The binder covered a stretch of its target, a nucleotidyltransferase domain-containing protein from Planctomycetota, made up of one helical face, a short strand and the neighbouring loops. Aromatic, aliphatic and acidic side chains shared this surface.

Target sequence: MDKNAVLEILSRFRKALESKDIRIAKMILFGSYATGTYKEGSDIDVVVISEDFSGKDYWERIDILSDAIYKVFEPIEAVAMTLEEWEKKESSVVDYVKDGEVIYG

Starting binder sequence: MKELSPKQRRRLNFFFRQFMNLFNDFIRHYEAIKGRSEEALREFLDEYARRFERLIERYAERIGIDPDDLSELAEERVERYLQ

Predicted complex (target, then binder):
């Protein structure tokens, strides 16, 4: 799957999240698709940043992401954060996405 | 169970990825909860049980197979993973 296909899938994912009242501030592609090391069957790894996750607990965020992934039906693995959570990450957490690419926002 | 079409097989494989992601998430959080009260543990287990059930029902519909059959396949996958 090439980069254009990944970007199209993530556009559909963003729209699915927006339909659930999650306004996306930023999306960051990371992992194998960001580094070019992907293989057949690789997950699309993405961080979703939105202030609409504020006040939502772990279960609420999982439900929102899971519903959107089901609707898109593509191998997305997503992490939900608020902007504050993203900006306050410790250096070890930043290592997960150090080679990440901002693909929206 | 009937032979699955190529499309059904692709959808089943996609289910297994989602199912195993949820299972690994459950295991990770179980380590944090297992020392708490019996009530907290019960609520935790019930919460994950509901999410596993919903995942199976949704994907069984999308794949076009009986949810009980998908549940059996998911159990077999976990058993192999834990070996």

On the target, the helix presented Y58, W59, I62, D63, S66, D67, I69 and Y70. A loop carrying F73, E74 and P75 led into the strand at I76, E77 and A78, with G41 and D43 on another loop nearby. The binder met this surface with its first two helices.

All structures and binding effects described here were computed, and none was measured in a laboratory. Each design was made from the best one so far, the incumbent, and compared with it. Edits always refer to binder residues.

## Design 1: D25V

In the starting binder, D25 on the first helix hydrogen-bonded to the target's Y58. Replacing it with valine produced a large predicted gain, and D25V was carried forward.

V25 packed against both Y58 and I62 of the target. Other contacts appeared too: binder L22 with target I62, binder F44 with target Y58, and binder R17 packing against target D43. An aspartate is costly to strip of water, so a small nonpolar side chain probably suited this aromatic and aliphatic patch better, even without the hydrogen bond.

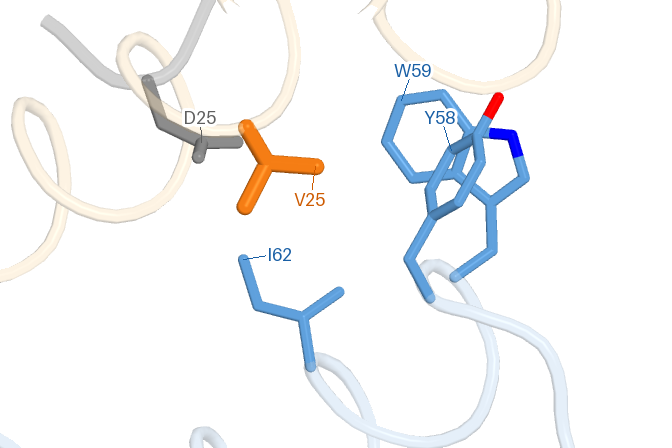
D25V beside target Y58, W59 and I62, with the old side chain in gray, the new one in orange and target residues in blue. Each close-up shows one of several predicted models, with close polar atoms joined by dashes; the description keeps to bonds found in a majority of the models.

## Design 2: H29V

One helical turn along, the binder's H29 rested against target Y58. With valine in its place, the modelled interaction got weaker, and the incumbent stayed.

V29 still reached Y58, but the contacts of binder L22 with I62 and binder F44 with Y58 disappeared, while binder R17 shifted its packing from target D43 to G41. The flat histidine ring may have supported a seating of the helix that a short, branched side chain could not.

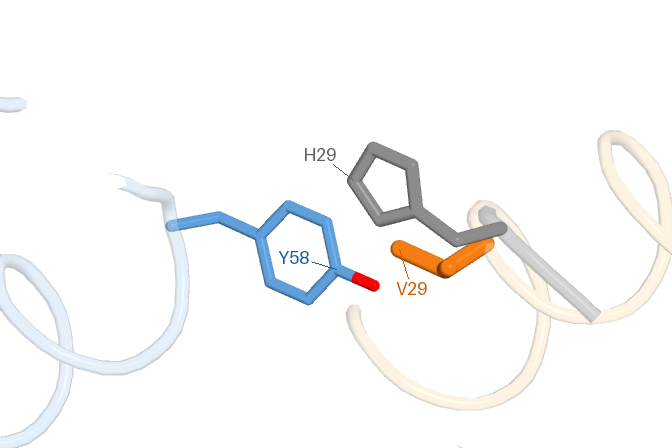
H29V and the target's Y58.

## Design 3: F14V+R51V+R54Y

These edits spanned both helices. Binder F14 lay against target I69, F73, E74 and P75. Binder R51 packed on W59 and formed a salt bridge with D63, and binder R54 formed one with D67. The combination was predicted to be strongly deleterious and was dropped.

No reliable bound arrangement emerged, so there were no new contacts to interpret. Shrinking a hydrophobic side chain while removing charge pairs could have undermined both helices, but the loss could not be assigned to any single edit.

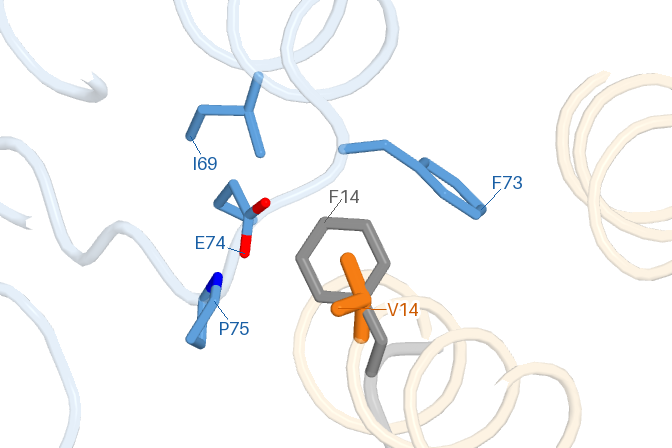
F14V with target I69, F73, E74 and P75.

## Design 4: F44G

F44, on the binder's second helix, packed against target Y58 and W59. Cutting it back to glycine was predicted to be neutral, and the incumbent kept its phenylalanine.

G44 only grazed W59, but binder V25 and F26 now packed against that tryptophan, and binder N21 hydrogen-bonded to target E77. Meanwhile, binder L22 lost I62 and binder H29 lost Y58. The interface seemed to have rearranged around the missing ring, with gains roughly offsetting losses.

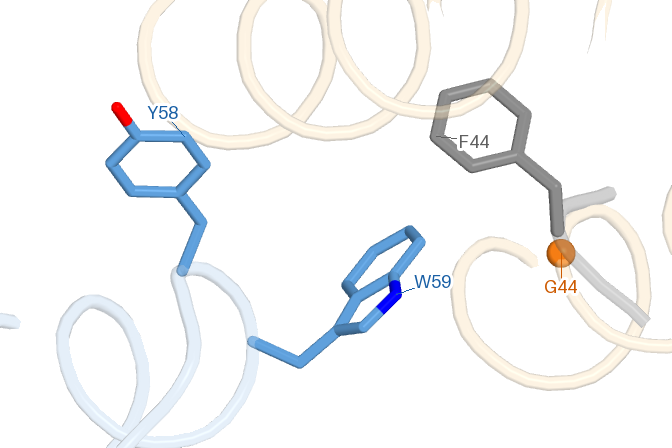
F44G next to target Y58 and W59.

## Design 5: H29S

This design put a small, polar serine in place of H29, the binder residue leaning on target Y58. The result was a predicted loss, so histidine remained.

S29 hardly reached the tyrosine. As with valine, binder L22 came away from I62 and binder F44 from Y58. That a polar and a nonpolar replacement both fell short suggested that the size and shape of the ring mattered more than polarity.

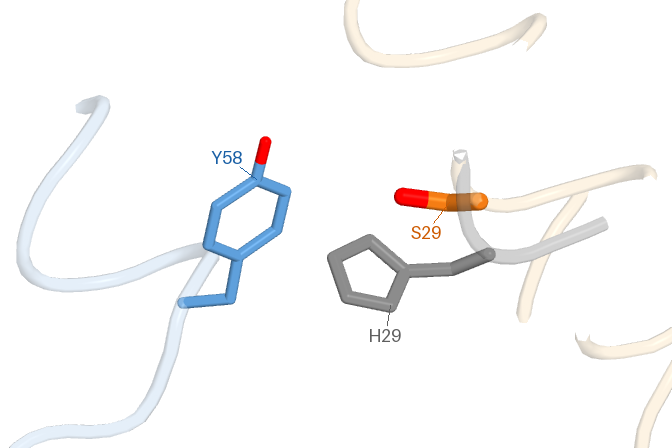
H29S alongside the target's Y58.

## Design 6: F14R+R54H+R58I

Here the binder's F14, which touched target I69, F73, E74 and P75, became arginine. The other edits replaced binder R54 and R58, both salt-bridged to target D67; R58 also packed against Y70 and made a backbone hydrogen bond with it. The modelled interaction got much weaker, and the edits were discarded.

The binder again had no dependable position on the target. A charge placed against a largely nonpolar patch was one plausible cause, and leaving D67 without its arginine partners was another. This design could not separate them.

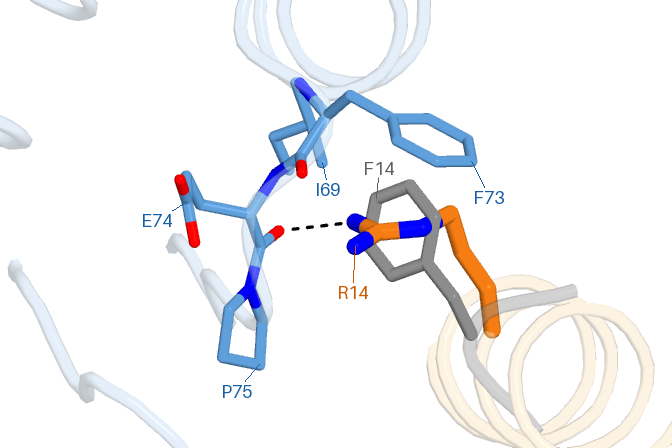
F14R with target I69, F73, E74 and P75.

## Design 7: Q18L

Q18, on the binder's first helix, made only glancing contact with target I69 and I76. Changing it to leucine brought a large predicted loss, and the incumbent stood.

L18 did pack against I69, and binder V25 picked up W59, although binder L22 lost I62. These small shifts did not explain so large an effect. Leucine cannot hydrogen-bond through its side chain, which may have mattered next to the polar backbone of the target's strand.

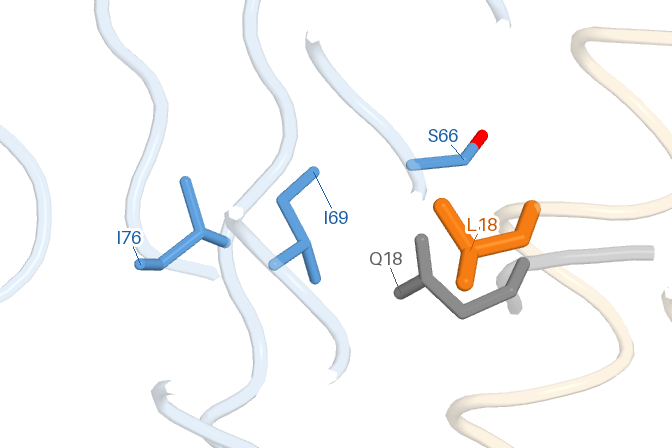
Q18L near target S66, I69 and I76.

## Design 8: L22Q

The binder's L22 packed against target I62. Glutamine at this position was predicted to be strongly deleterious and was not kept.

Q22 found no stable partner on the target. Packing was also lost along the interface, between binder F14 and I69, binder R17 and D43, and binder F44 and Y58. An isoleucine side chain offers an amide nothing to hydrogen-bond with, so the edit probably disturbed a hydrophobic contact that helped seat the binder.

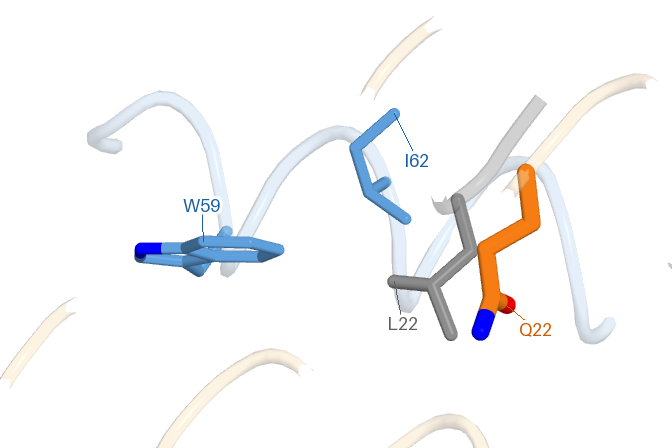
L22Q opposite target W59 and I62.

## Design 9: R11M+L22K+H29N

All three edits fell on the binder's first helix, where R11 packed against target F73, L22 against I62 and H29 against Y58. Together they made the modelled interaction far weaker, leaving the incumbent in place.

M11 kept contact with F73 and N29 with Y58, while K22 gave up I62 for a hydrogen bond to target S66. Losing the leucine was a reasonable suspect, given the glutamine result. However, the other replacements of H29 had also been predicted losses, and none of these edits was tested alone.

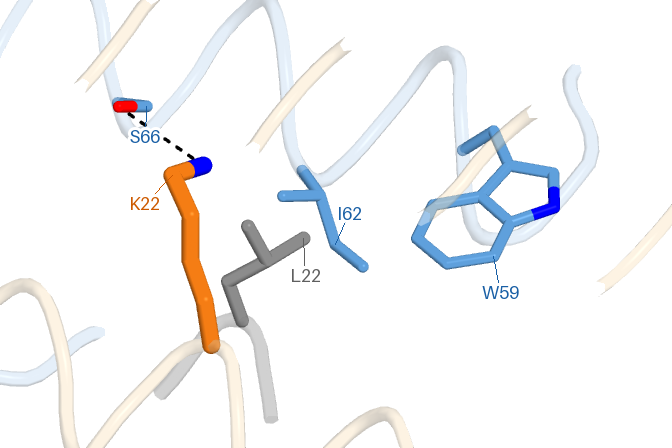
L22K with target W59, I62 and S66.

## Design 10: F14I

This time the binder's F14, in contact with target I69, F73, E74 and P75, was changed on its own, to isoleucine. The edit was predicted to be beneficial, and F14I joined D25V in the incumbent.

I14 held on to F73, E74 and P75. It no longer reached I69, but binder Q18 now packed there. A more compact hydrophobic side chain may have fitted the loop while allowing its neighbour to settle closer. An aromatic ring was evidently not required.

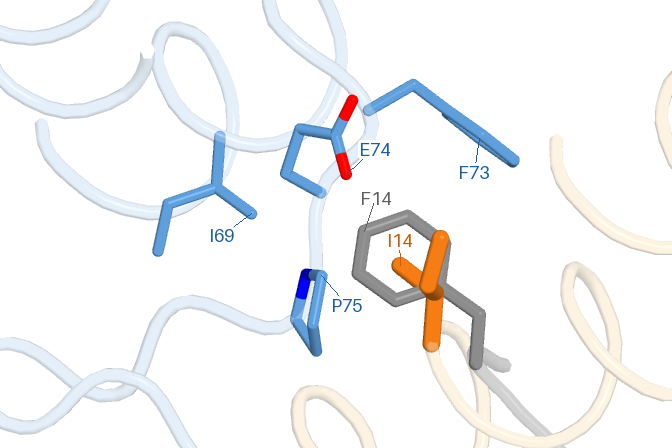
F14I among target I69, F73, E74 and P75.

## Design 11: R58Q

Binder R58 formed a salt bridge with target D67, packed against Y70 and made a backbone hydrogen bond with it. Swapping in glutamine left the modelled interaction about the same, and arginine was retained.

Q58 preserved both interactions with Y70 and lost the salt bridge. That charge pair appeared dispensable, perhaps because binder R54 was also available to pair with D67.

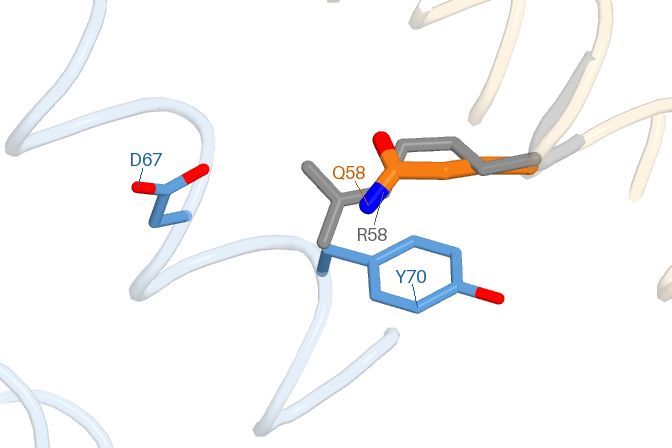
R58Q beside target D67 and Y70.

## Design 12: I14A

The incumbent's I14 sat against target F73, E74 and P75. Trimming it to alanine was predicted to be deleterious, so isoleucine stayed.

A14 touched only F73. Binder Q18 also moved, giving up a hydrogen bond to the backbone of target I76 for packing and hydrogen bonds at S66. A methyl group was probably too small to cover the loop, and the new polar contacts did not appear to compensate. Of the side chains compared singly here, the mid-sized one fared best.

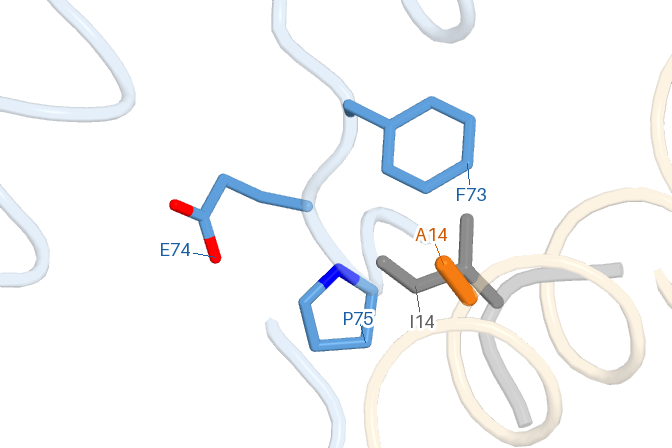
I14A against target F73, E74 and P75.

## Design 13: R17Y

The binder's R17 hydrogen-bonded to the backbone of target G41, packed against D43 and P75, and formed a salt bridge with D43. Tyrosine gave no clear predicted gain or loss, and the incumbent was unchanged.

Y17 reproduced the hydrogen bond and the packing, lacking only the salt bridge. This suggested that a positive charge was optional here, despite the nearby acids.

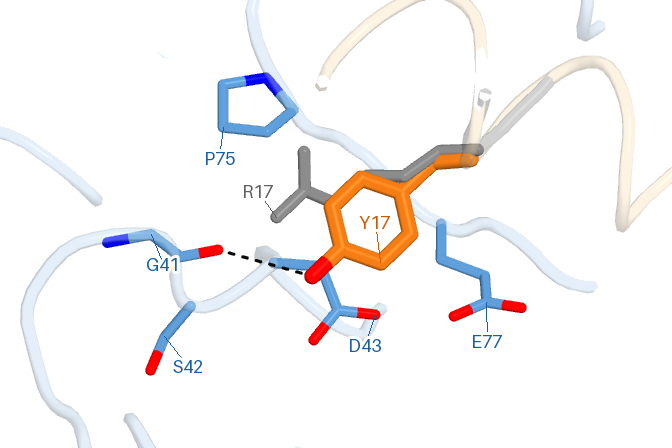
R17Y with target G41, S42, D43, P75 and E77.

## Design 14: R58K

Lysine was substituted for binder R58, the partner of target D67 and Y70. The edit was predicted to be neutral and was not adopted.

K58 kept the salt bridge and the packing on Y70 but lost the backbone hydrogen bond, complementing the glutamine result. Either polar interaction could apparently be spared. All three side chains lay against Y70, which may have been the position's main contribution.

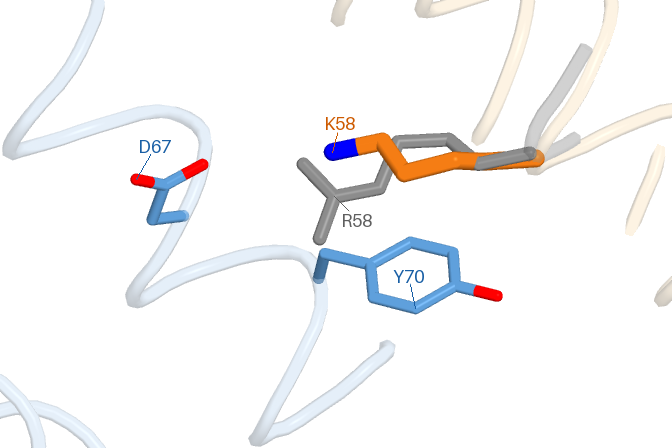
R58K beside target D67 and Y70.

## Design 15: R17I+R28Y+Y48F

Of these binder residues, R17 was the most engaged, contacting target G41, D43 and P75. R28 had no lasting contact with the target, and Y48 only brushed W59. With all three replaced, the modelled interaction got stronger, and the whole set was carried forward.

I17 gave up the hydrogen bond and salt bridge, and packed against D43, P75 and E77. Y28 stayed clear of the target, and F48 still only skimmed W59. The visible change was therefore at position 17, where isoleucine could cover the proline and the nonpolar parts of the acidic side chains. Still, the predicted gain belonged to the set, as the other edits might have acted indirectly.

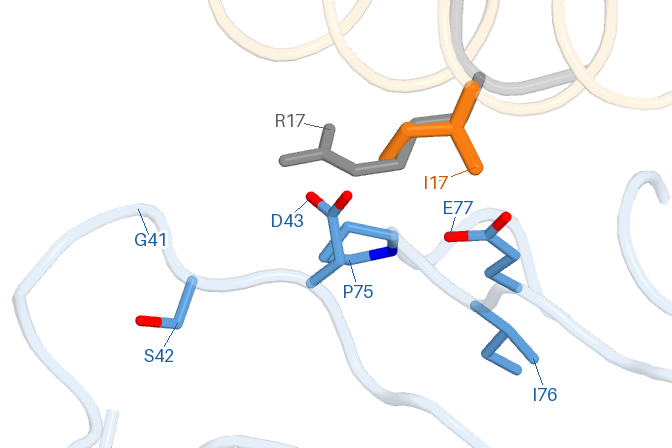
R17I with target G41, S42, D43, P75, I76 and E77.

## Design 16: I17K

The binder's I17, packed against target D43, P75 and E77, was changed to lysine. A predicted loss followed, and isoleucine was kept.

K17 restored a salt bridge with D43 and packed against it, but lost P75 and E77. Arginine, tyrosine and isoleucine had all reached P75, so covering this surface probably mattered more than pairing with its charge.

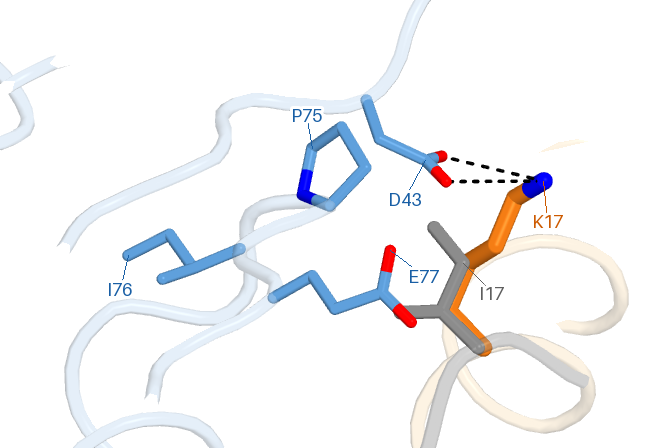
I17K near target D43, P75, I76 and E77.

## What the target wants from a binder

The best design overall was design 15, carrying F14I+R17I+D25V+R28Y+Y48F. It showed a large predicted gain over the start, and its interface was modelled with confidence.

Final binder sequence: MKELSPKQRRRLNIFFIQFMNLFNVFIYHYEAIKGRSEEALREFLDEFARRFERLIERYAERIGIDPDDLSELAEERVERYLQ

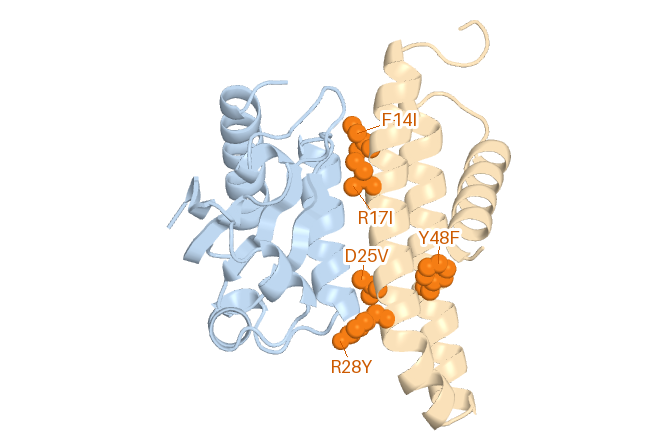
The final complex, with the target in pale blue, the binder in pale orange and the side chains that differ from the start as orange spheres.

The predictions favored nonpolar packing at two places along the binder's first helix. At the target's Y58 and I62, they favored valine at binder position 25, leucine at 22 and the histidine ring at 29. At the target's F73–P75 loop and the adjacent D43 and E77, they favored isoleucine at 14 and, less cleanly isolated, at 17. Between these patches, glutamine at 18 packed against target I69 and hydrogen-bonded to the backbone of I76.

On the second helix, binder F44, E47 and R51 covered target W59, while R58, Y59 and R62 lay against Y70. R51 and R54 paired with target D63 and D67, though neither was tested alone. Position 58 accepted other long polar side chains, and 44 tolerated glycine.

The predictions argued against aspartate at 25, polar residues at 22, leucine at 18, alanine at 14 and small side chains at 29. They also discouraged trading packing for a salt bridge at 17, or changing 14 together with the second helix's arginines.